The target is transcription initiation factor IIB from an arthropod, possibly a single domain of it.

Target sequence: MLARIWYIRPKGSRFCSNLGLPTSVQKGAAYIARKAVELDILPGRSPISVAAAAIYMASQASKHKKSQKEIADVVGVADLTIRQSYRLMLPRAWQLFPFNFKFFTPIKDLPLL

Starting minibinder sequence: MLERLQRKKERIWRRMQEPGPDAAAAREILRLIRRFMREVRRAMRARAVTPAEGEELLNGARNMREMVELMLEHVLRQAANQ

Predicted starting complex, target first:
Amino acid sequence: MLARIWYIRPKGSRFCSNLGLPTSVQKGAAYIARKAVELDILPGRSPISVAAAAIYMASQASKHKKSQKEIADVVGVADLTIRQSYRLMLPRAWQLFPFNFKFFTPIKDLPLL
Amino acid sequence: MLERLQRKKERIWRRMQEPGPDAAAAREILRLIRRFMREVRRAMRARAVTPAEGEELLNGARNMREMVELMLEHVLRQAANQ
């Protein structure tokens, strides 16, 4: 079982760097991914799918917005995979962000995909 | 002073992480957050914390307030749909 390392995998940090996302967004995405697994929001979803959706959510809340396609291309997952996982996470987004995240876009205004 | 404020913030944050809050619990947490924000502003005026320290605490408090407001909205909407 890889649950405790899914969201802090070395590749997760590399994905954000390859997307040009600052460390603050990377840390936010890692927290979101870890929290989504803790809350069992995404049962049966692969760790990479959770990571990709967490990156998307953190990115969209930040000044450094990345599209589903940009993230999918870097991570190596389908756009649909990101959309499906993100839609499951969005209703609980208020439980997923770290308290000190620097929101550019408030949670209530995140894309509805 | 910073350590005391950080501990208060952490206590509020932990209460927000408990599963299944009701509307009364959410409203109490909002009161605690508002009180905490007043304490942070007072500490900043008294220079008991630096401006950067104070702004970081206030940013976290504003985030917590939005999160609890969304939680309360969700709980109230669920009760209305009963």
């Amino acid at each position: 079982m890889l649950a405790r390392i899914w969201y802090i995998r070395p590749k997760g940090s590399r994905f954000c760097s390859n997307l040009g996302l600052p460390t603050s967004v990377q840390k936010g995405a890692a927290y979101i991914a870890r929290k989504a697994v803790e809350l069992d929001i995404l049962p049966g979803r692969s760790p990479i799918s959770v990571a990709a959706a967490a990156i998307y959510m953190a990115s969209q809340a930040s000044k450094h917005k990345k599209s589903q396609k940009e993230i999918a291309d870097v991570v190596g997952v389908a756009d649909l995979t990101i959309r499906q996982s993100y839609r499951l996470m969005l209703p609980r987004a208020w439980q997923l962000f770290p308290f000190n995240f620097k929101f550019f876009t408030p949670i209530k205004d995140l894309p509805l995909l | 002073m910073l350590e005391r404020l950080q501990r208060k913030k952490e206590r509020i944050w932990r209460r927000m992480q408990e599963p299944g809050p009701d509307a009364a619990a959410a409203r109490e947490i909002l009161r605690l957050i508002r009180r905490f924000m007043r304490e942070v502003r007072r500490a900043m005026r008294a220079r008991a914390v630096t401006p950067a320290e104070g702004e970081e605490l206030l940013n976290g408090a504003r985030n917590m307030r939005e999160m609890v407001e969304l939680m309360l909205e969700h709980v109230l909407r669920q009760a209305a749909n009963q």

Nothing here is measured in the lab: every structure and every effect on binding is a computed prediction.

## Mutant 1: position 71

The binder's M71, on its third helix, rests against the target's W94. Should we worry that swapping M to Q at position 71 might wreck binding?

Result: Yes, binding is predicted to worsen. The mutant cannot be placed reliably on the target. Glutamine is about as long as methionine, but its polar amide is probably a poorer partner for the tryptophan ring.

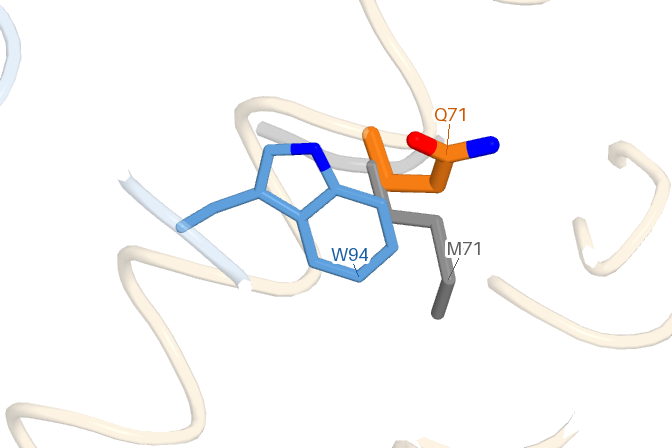
M to Q at position 71 beside the target's W94, with the old side chain gray, the new one orange and the target blue. Only one of the repeated predictions is pictured each time, with dashes for its possible hydrogen bonds; the text goes by what most predictions agree on, which may be fewer bonds.

## Mutant 2: position 70

Next door, the binder's L70 touches the target's W94 and I107. Is L to H at position 70 expected to keep, gain or lose binding?

Result: It is likely to lose binding, and no dependable bound structure emerges. The two target side chains offer a greasy surface, which plausibly suits leucine better than a polar ring.

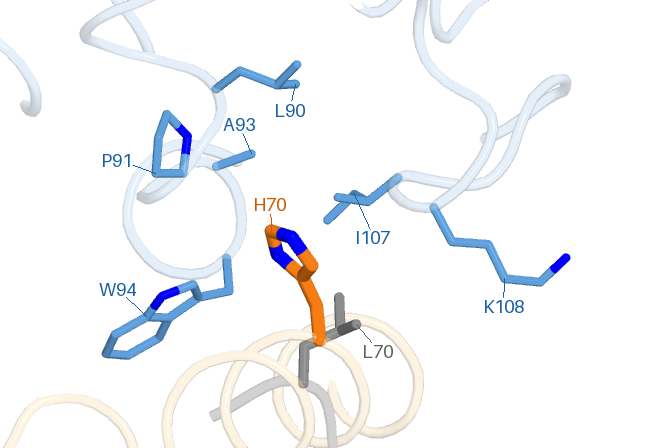
L to H at position 70, with the target's L90, P91, A93, W94, I107 and K108.

## Mutant 3: position 66

The binder's E66 forms a hydrogen bond with the backbone of the target's I107. We need something at least as good as the best design so far. Does E to K at position 66 clear that bar?

Result: No, it is predicted to fall short, and its position on the target is uncertain. Glutamate can accept a hydrogen bond from a backbone NH and lysine cannot, which may account for the loss.

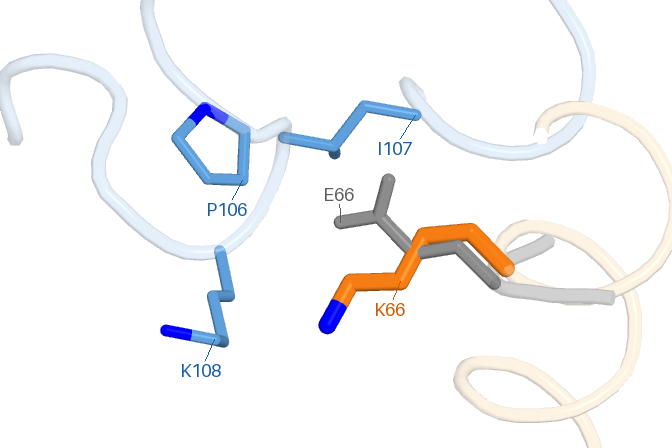
E to K at position 66, laid onto the earlier design's pose, near the target's P106, I107 and K108.

## Mutant 4: position 56

The binder's E56 makes a salt bridge with the target's K102. If we swap E to L at position 56, do we lose affinity?

Result: Yes, predicted affinity falls, so the starting sequence remains the best design so far. The modelled complex is too doubtful to read, but the likely cost is the salt bridge, which uncharged leucine cannot form.

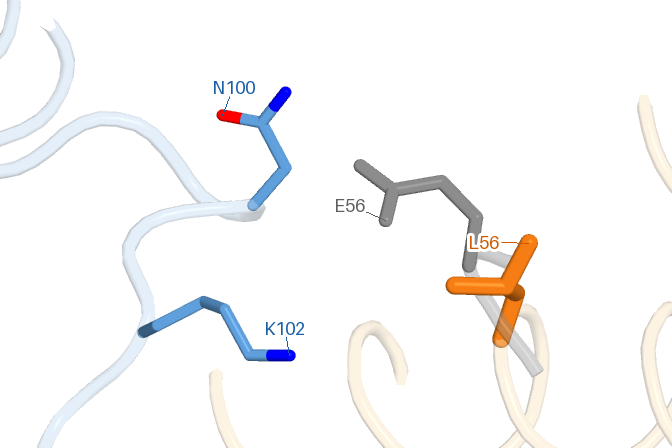
E to L at position 56, with the target's N100 and K102.

## Mutant 5: position 67

The binder's M67 lies against the target's W94 and F97. With M to F at position 67, would it bind better or worse than the best design so far?

Result: Far better, by prediction, and we carry this swap forward. F67 keeps both contacts and also reaches the target's P98, F99, F103 and I107. Its broad, flat ring appears to fill an aromatic-lined hollow that methionine only partly occupies.

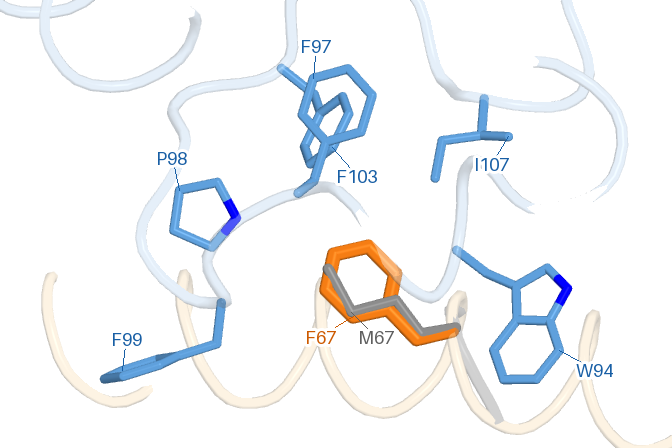
M to F at position 67, among the target's W94, F97, P98, F99, F103 and I107.

## Mutant 6: position 63

The binder's N63 hydrogen-bonds to the target's backbone at F99 and F101 and nestles against F99 and F103. Where does N to M at position 63 land relative to the best design so far, which now carries F67?

Result: Far below it in the predictions, with no trustworthy docked arrangement. Methionine might seem at home among phenylalanines, but it lacks the small amide that probably anchors this target loop.

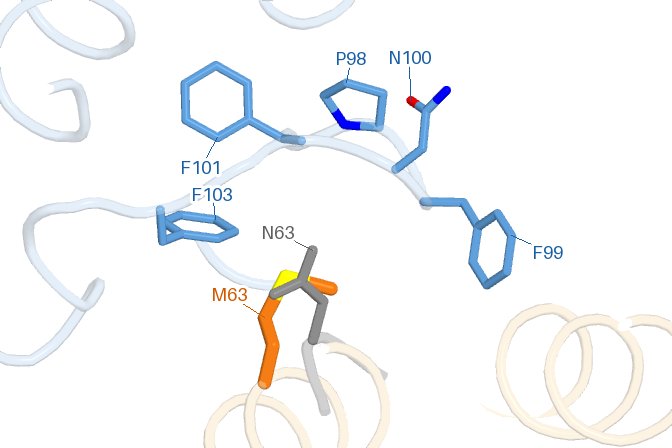
N to M at position 63, with the target's P98, F99, N100, F101 and F103.

## Mutant 7: position 70

Return to the binder's L70, which leans on the target's W94 and I107. Is there reason to fear swapping L to D at position 70?

Result: Yes, binding is predicted to worsen sharply, and the way this mutant sits is unresolved. Aspartate would shed water to bury its charge against a nonpolar patch. As with histidine, the likely problem is polarity where the target favors a hydrocarbon.

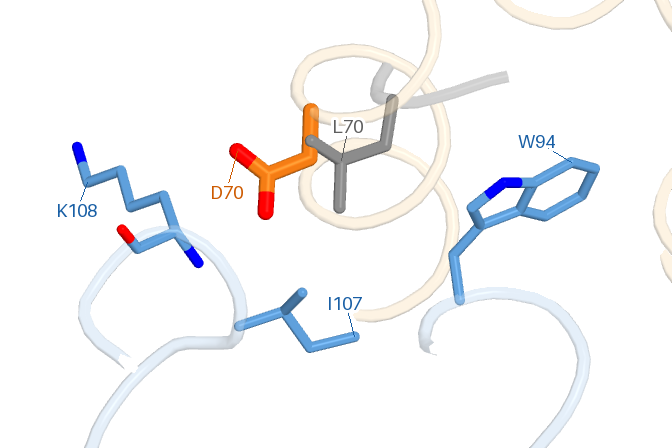
L to D at position 70, with the target's W94, I107 and K108.

## Mutant 8: position 63

The binder's N63 holds the target's backbone at F99 and F101, with aromatic rings close by. Should we expect N to Y at position 63 to keep, gain or lose binding?

Result: It is likely to lose a great deal. No convincing complex is modelled. Tyrosine can form hydrogen bonds, but its hydroxyl sits at the far end of a bulky ring, so presumably it cannot replace the amide any more than methionine can.

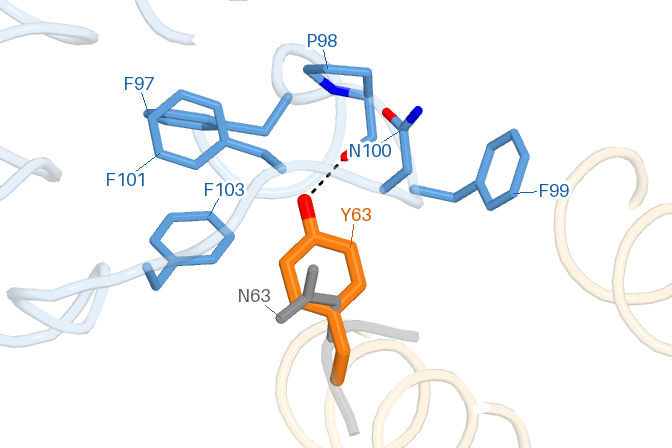
N to Y at position 63, with the target's F97, P98, F99, N100, F101 and F103.

## Mutant 9: position 66

The binder's E66 bonds to the backbone of a hydrophobic target residue, I107. Does E to L at position 66 at least match the best design so far?

Result: No, it is predicted to miss by a wide margin, and its contacts cannot be assigned. A leucine side chain cannot accept a hydrogen bond, and any nonpolar contact it offers seems not to compensate.

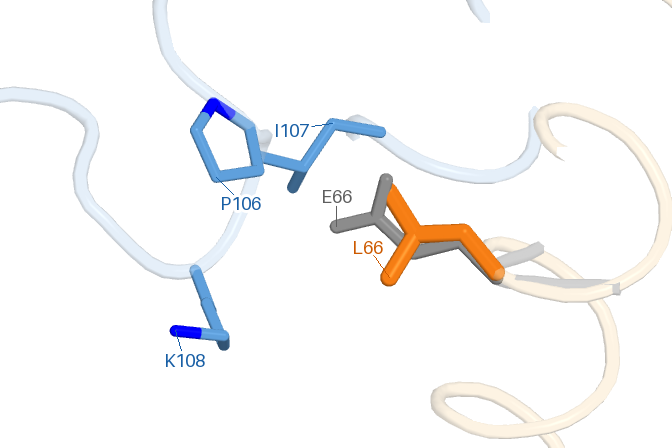
E to L at position 66, superimposed on the earlier design's pose, with the target's P106, I107 and K108.

## Mutant 10: position 67

The binder's F67 touches the target's W94, F97, P98, F99, F103 and I107. Does swapping F to V at position 67 cost us affinity?

Result: Yes, computed affinity drops steeply, and no binding mode is clear. Valine is hydrophobic, but it is probably too short to span the hollow, and its branched shape is less comfortable in a helix.

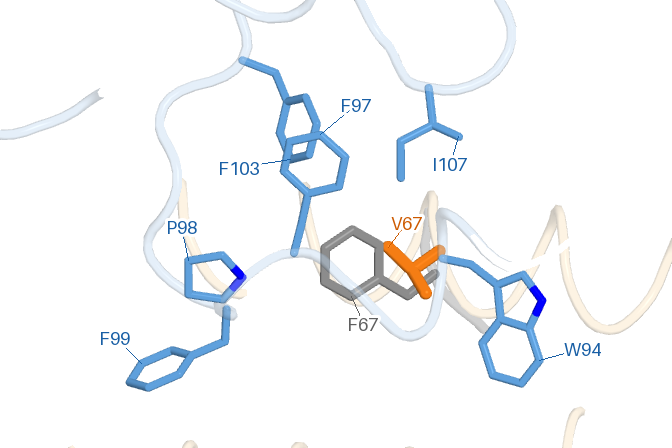
F to V at position 67, among the target's W94, F97, P98, F99, F103 and I107.

## Mutant 11: position 66

Consider again the bond from the binder's E66 to the target's I107 backbone. Would E to D at position 66, which keeps the charge, bind better or worse than the best design so far?

Result: Much worse, in prediction, with no reliable placement. Aspartate is one carbon shorter. Taken with lysine and leucine, this suggests that the site needs both a hydrogen-bond acceptor and the reach to deliver it.

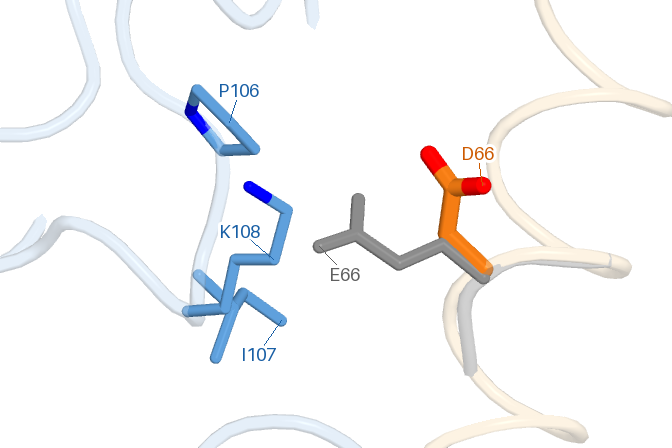
E to D at position 66, overlaid on the earlier design's pose, with the target's P106, I107 and K108.

## Mutant 12: position 13

On the binder's first helix, W13 presses against the target's F99. Where does W to M at position 13 stand against the best design so far?

Result: Its predicted binding lies far below, and the bound geometry is in doubt. A slim, flexible methionine probably cannot cover F99 as the wide tryptophan ring does.

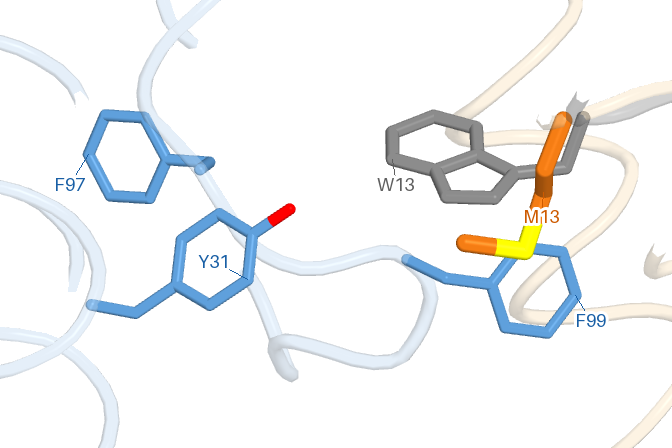
W to M at position 13, with the target's Y31, F97 and F99.

## Mutant 13: position 68

The binder's V68, on the third helix, makes no consistent contact with the target. Should we be nervous about swapping V to T at position 68?

Result: No, it is predicted to enhance binding, and T68 joins F67 in the best design so far. Threonine has much the same shape, with a hydroxyl in place of a methyl. It makes no lasting contact with the target either, so the contacts do not explain the gain.

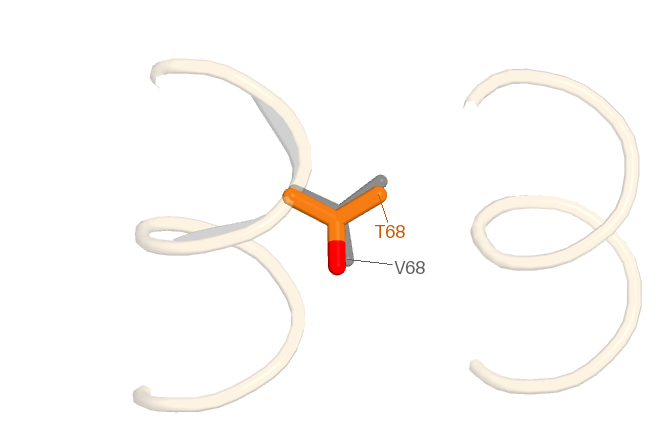
V to T at position 68, with no target residue near enough to draw.

## Mutant 14: position 9

The binder's K9, a turn away from W13, lies alongside the target's F99. Is K to Q at position 9 expected to keep, gain or lose binding?

Result: It is likely to gain binding, and we keep Q9 along with F67 and T68. Q9 still touches F99. Elsewhere, the binder's N59 gains a hydrogen bond to the target's F101 backbone, and the binder's M64 now meets F99. Removing a charge beside that ring may let the target loop settle more snugly.

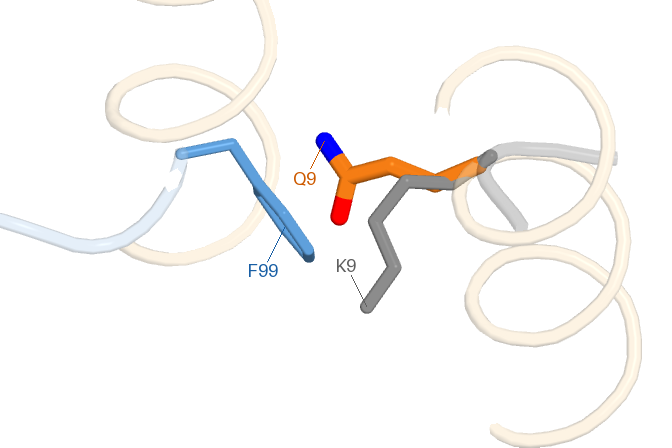
K to Q at position 9, beside the target's F99.

## Mutant 15: position 67

In the best design so far, F67 contacts the target's W94, F97, F99, F103 and I107. Does F to Q at position 67 give us a binder at least as good?

Result: No, it is predicted to fall short. Q67 hydrogen-bonds to the backbone of W94 and F97, but of the ring's packing partners it retains only W94. The new bonds apparently repay only part of the lost hydrophobic contact.

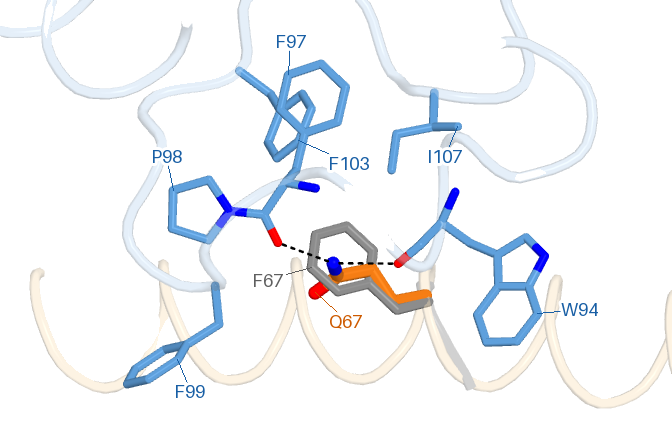
F to Q at position 67, among the target's W94, F97, P98, F99, F103 and I107.

## Mutant 16: position 56

The binder's E56 still pairs with the target's K102. If we swap E to D at position 56, do we give up affinity?

Result: No, predicted affinity is about the same, and the best design so far keeps E56. D56 forms the same salt bridge, while the binder's Q17 picks up a hydrogen bond to the target's K35. A flexible lysine can presumably adjust to a shorter acid in a way that the backbone facing binder position 66 cannot.

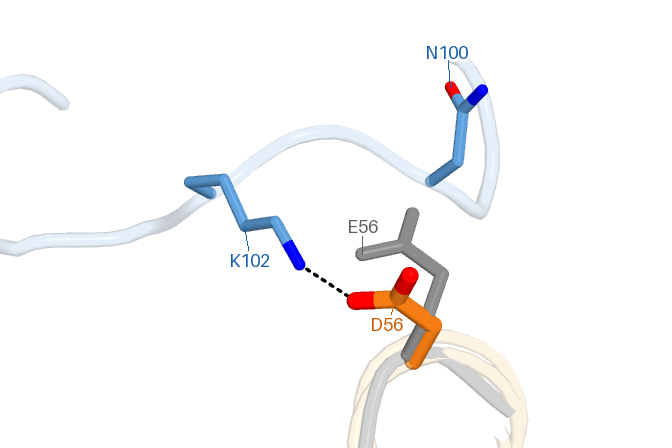
E to D at position 56, with the target's N100 and K102.

## Mutant 17: position 67

The binder's F67 sits amid the target's W94, F97, F99, F103 and I107. Where does F to S at position 67 land relative to the best design so far?

Result: Far below it in predicted binding. S67 touches only W94, and the binder's H74 loses its own contact with that target residue. Tiny, polar serine likely leaves most of the hollow empty.

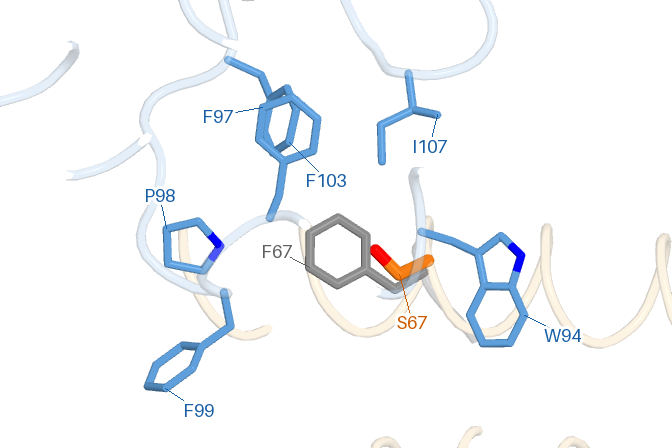
F to S at position 67, among the target's W94, F97, P98, F99, F103 and I107.

## The best design overall

The best design combines K to Q at position 9, M to F at position 67 and V to T at position 68. It is predicted to bind far better than the start, with a well-defined modelled interface.

Final sequence: MLERLQRKQERIWRRMQEPGPDAAAAREILRLIRRFMREVRRAMRARAVTPAEGEELLNGARNMREFTELMLEHVLRQAANQ

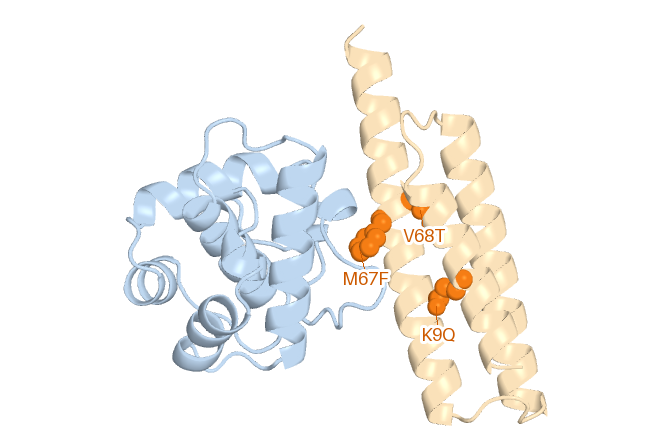
The whole final complex, with the target pale blue, the binder pale orange and the side chains that differ from the start as orange spheres.

## What does this target want from a binder?

The predictions favor a large aromatic ring at binder position 67, facing the target's W94, F97, F99, F103 and I107. Phenylalanine outperforms methionine, valine, glutamine and serine there. Around it, they favor hydrophobic L70 and M71 against the target's W94, and the broad ring of W13 against the target's F99. Neutral glutamine is preferred to lysine at binder position 9, and threonine to valine at 68, though the latter has no explanation in the contacts.

Polar contacts to the target's backbone appear to need an exact fit: asparagine at binder position 63 and full-length glutamate at 66. The salt bridge to the target's K102 is more forgiving, with either acid serving at binder position 56.

The predictions argue against shrinking the aromatic side chains, putting polar or charged groups at positions 67, 70 or 71, and trading the polar partners at 56, 63 or 66 for hydrophobic ones. Reversing the charge at 66 is also disfavored.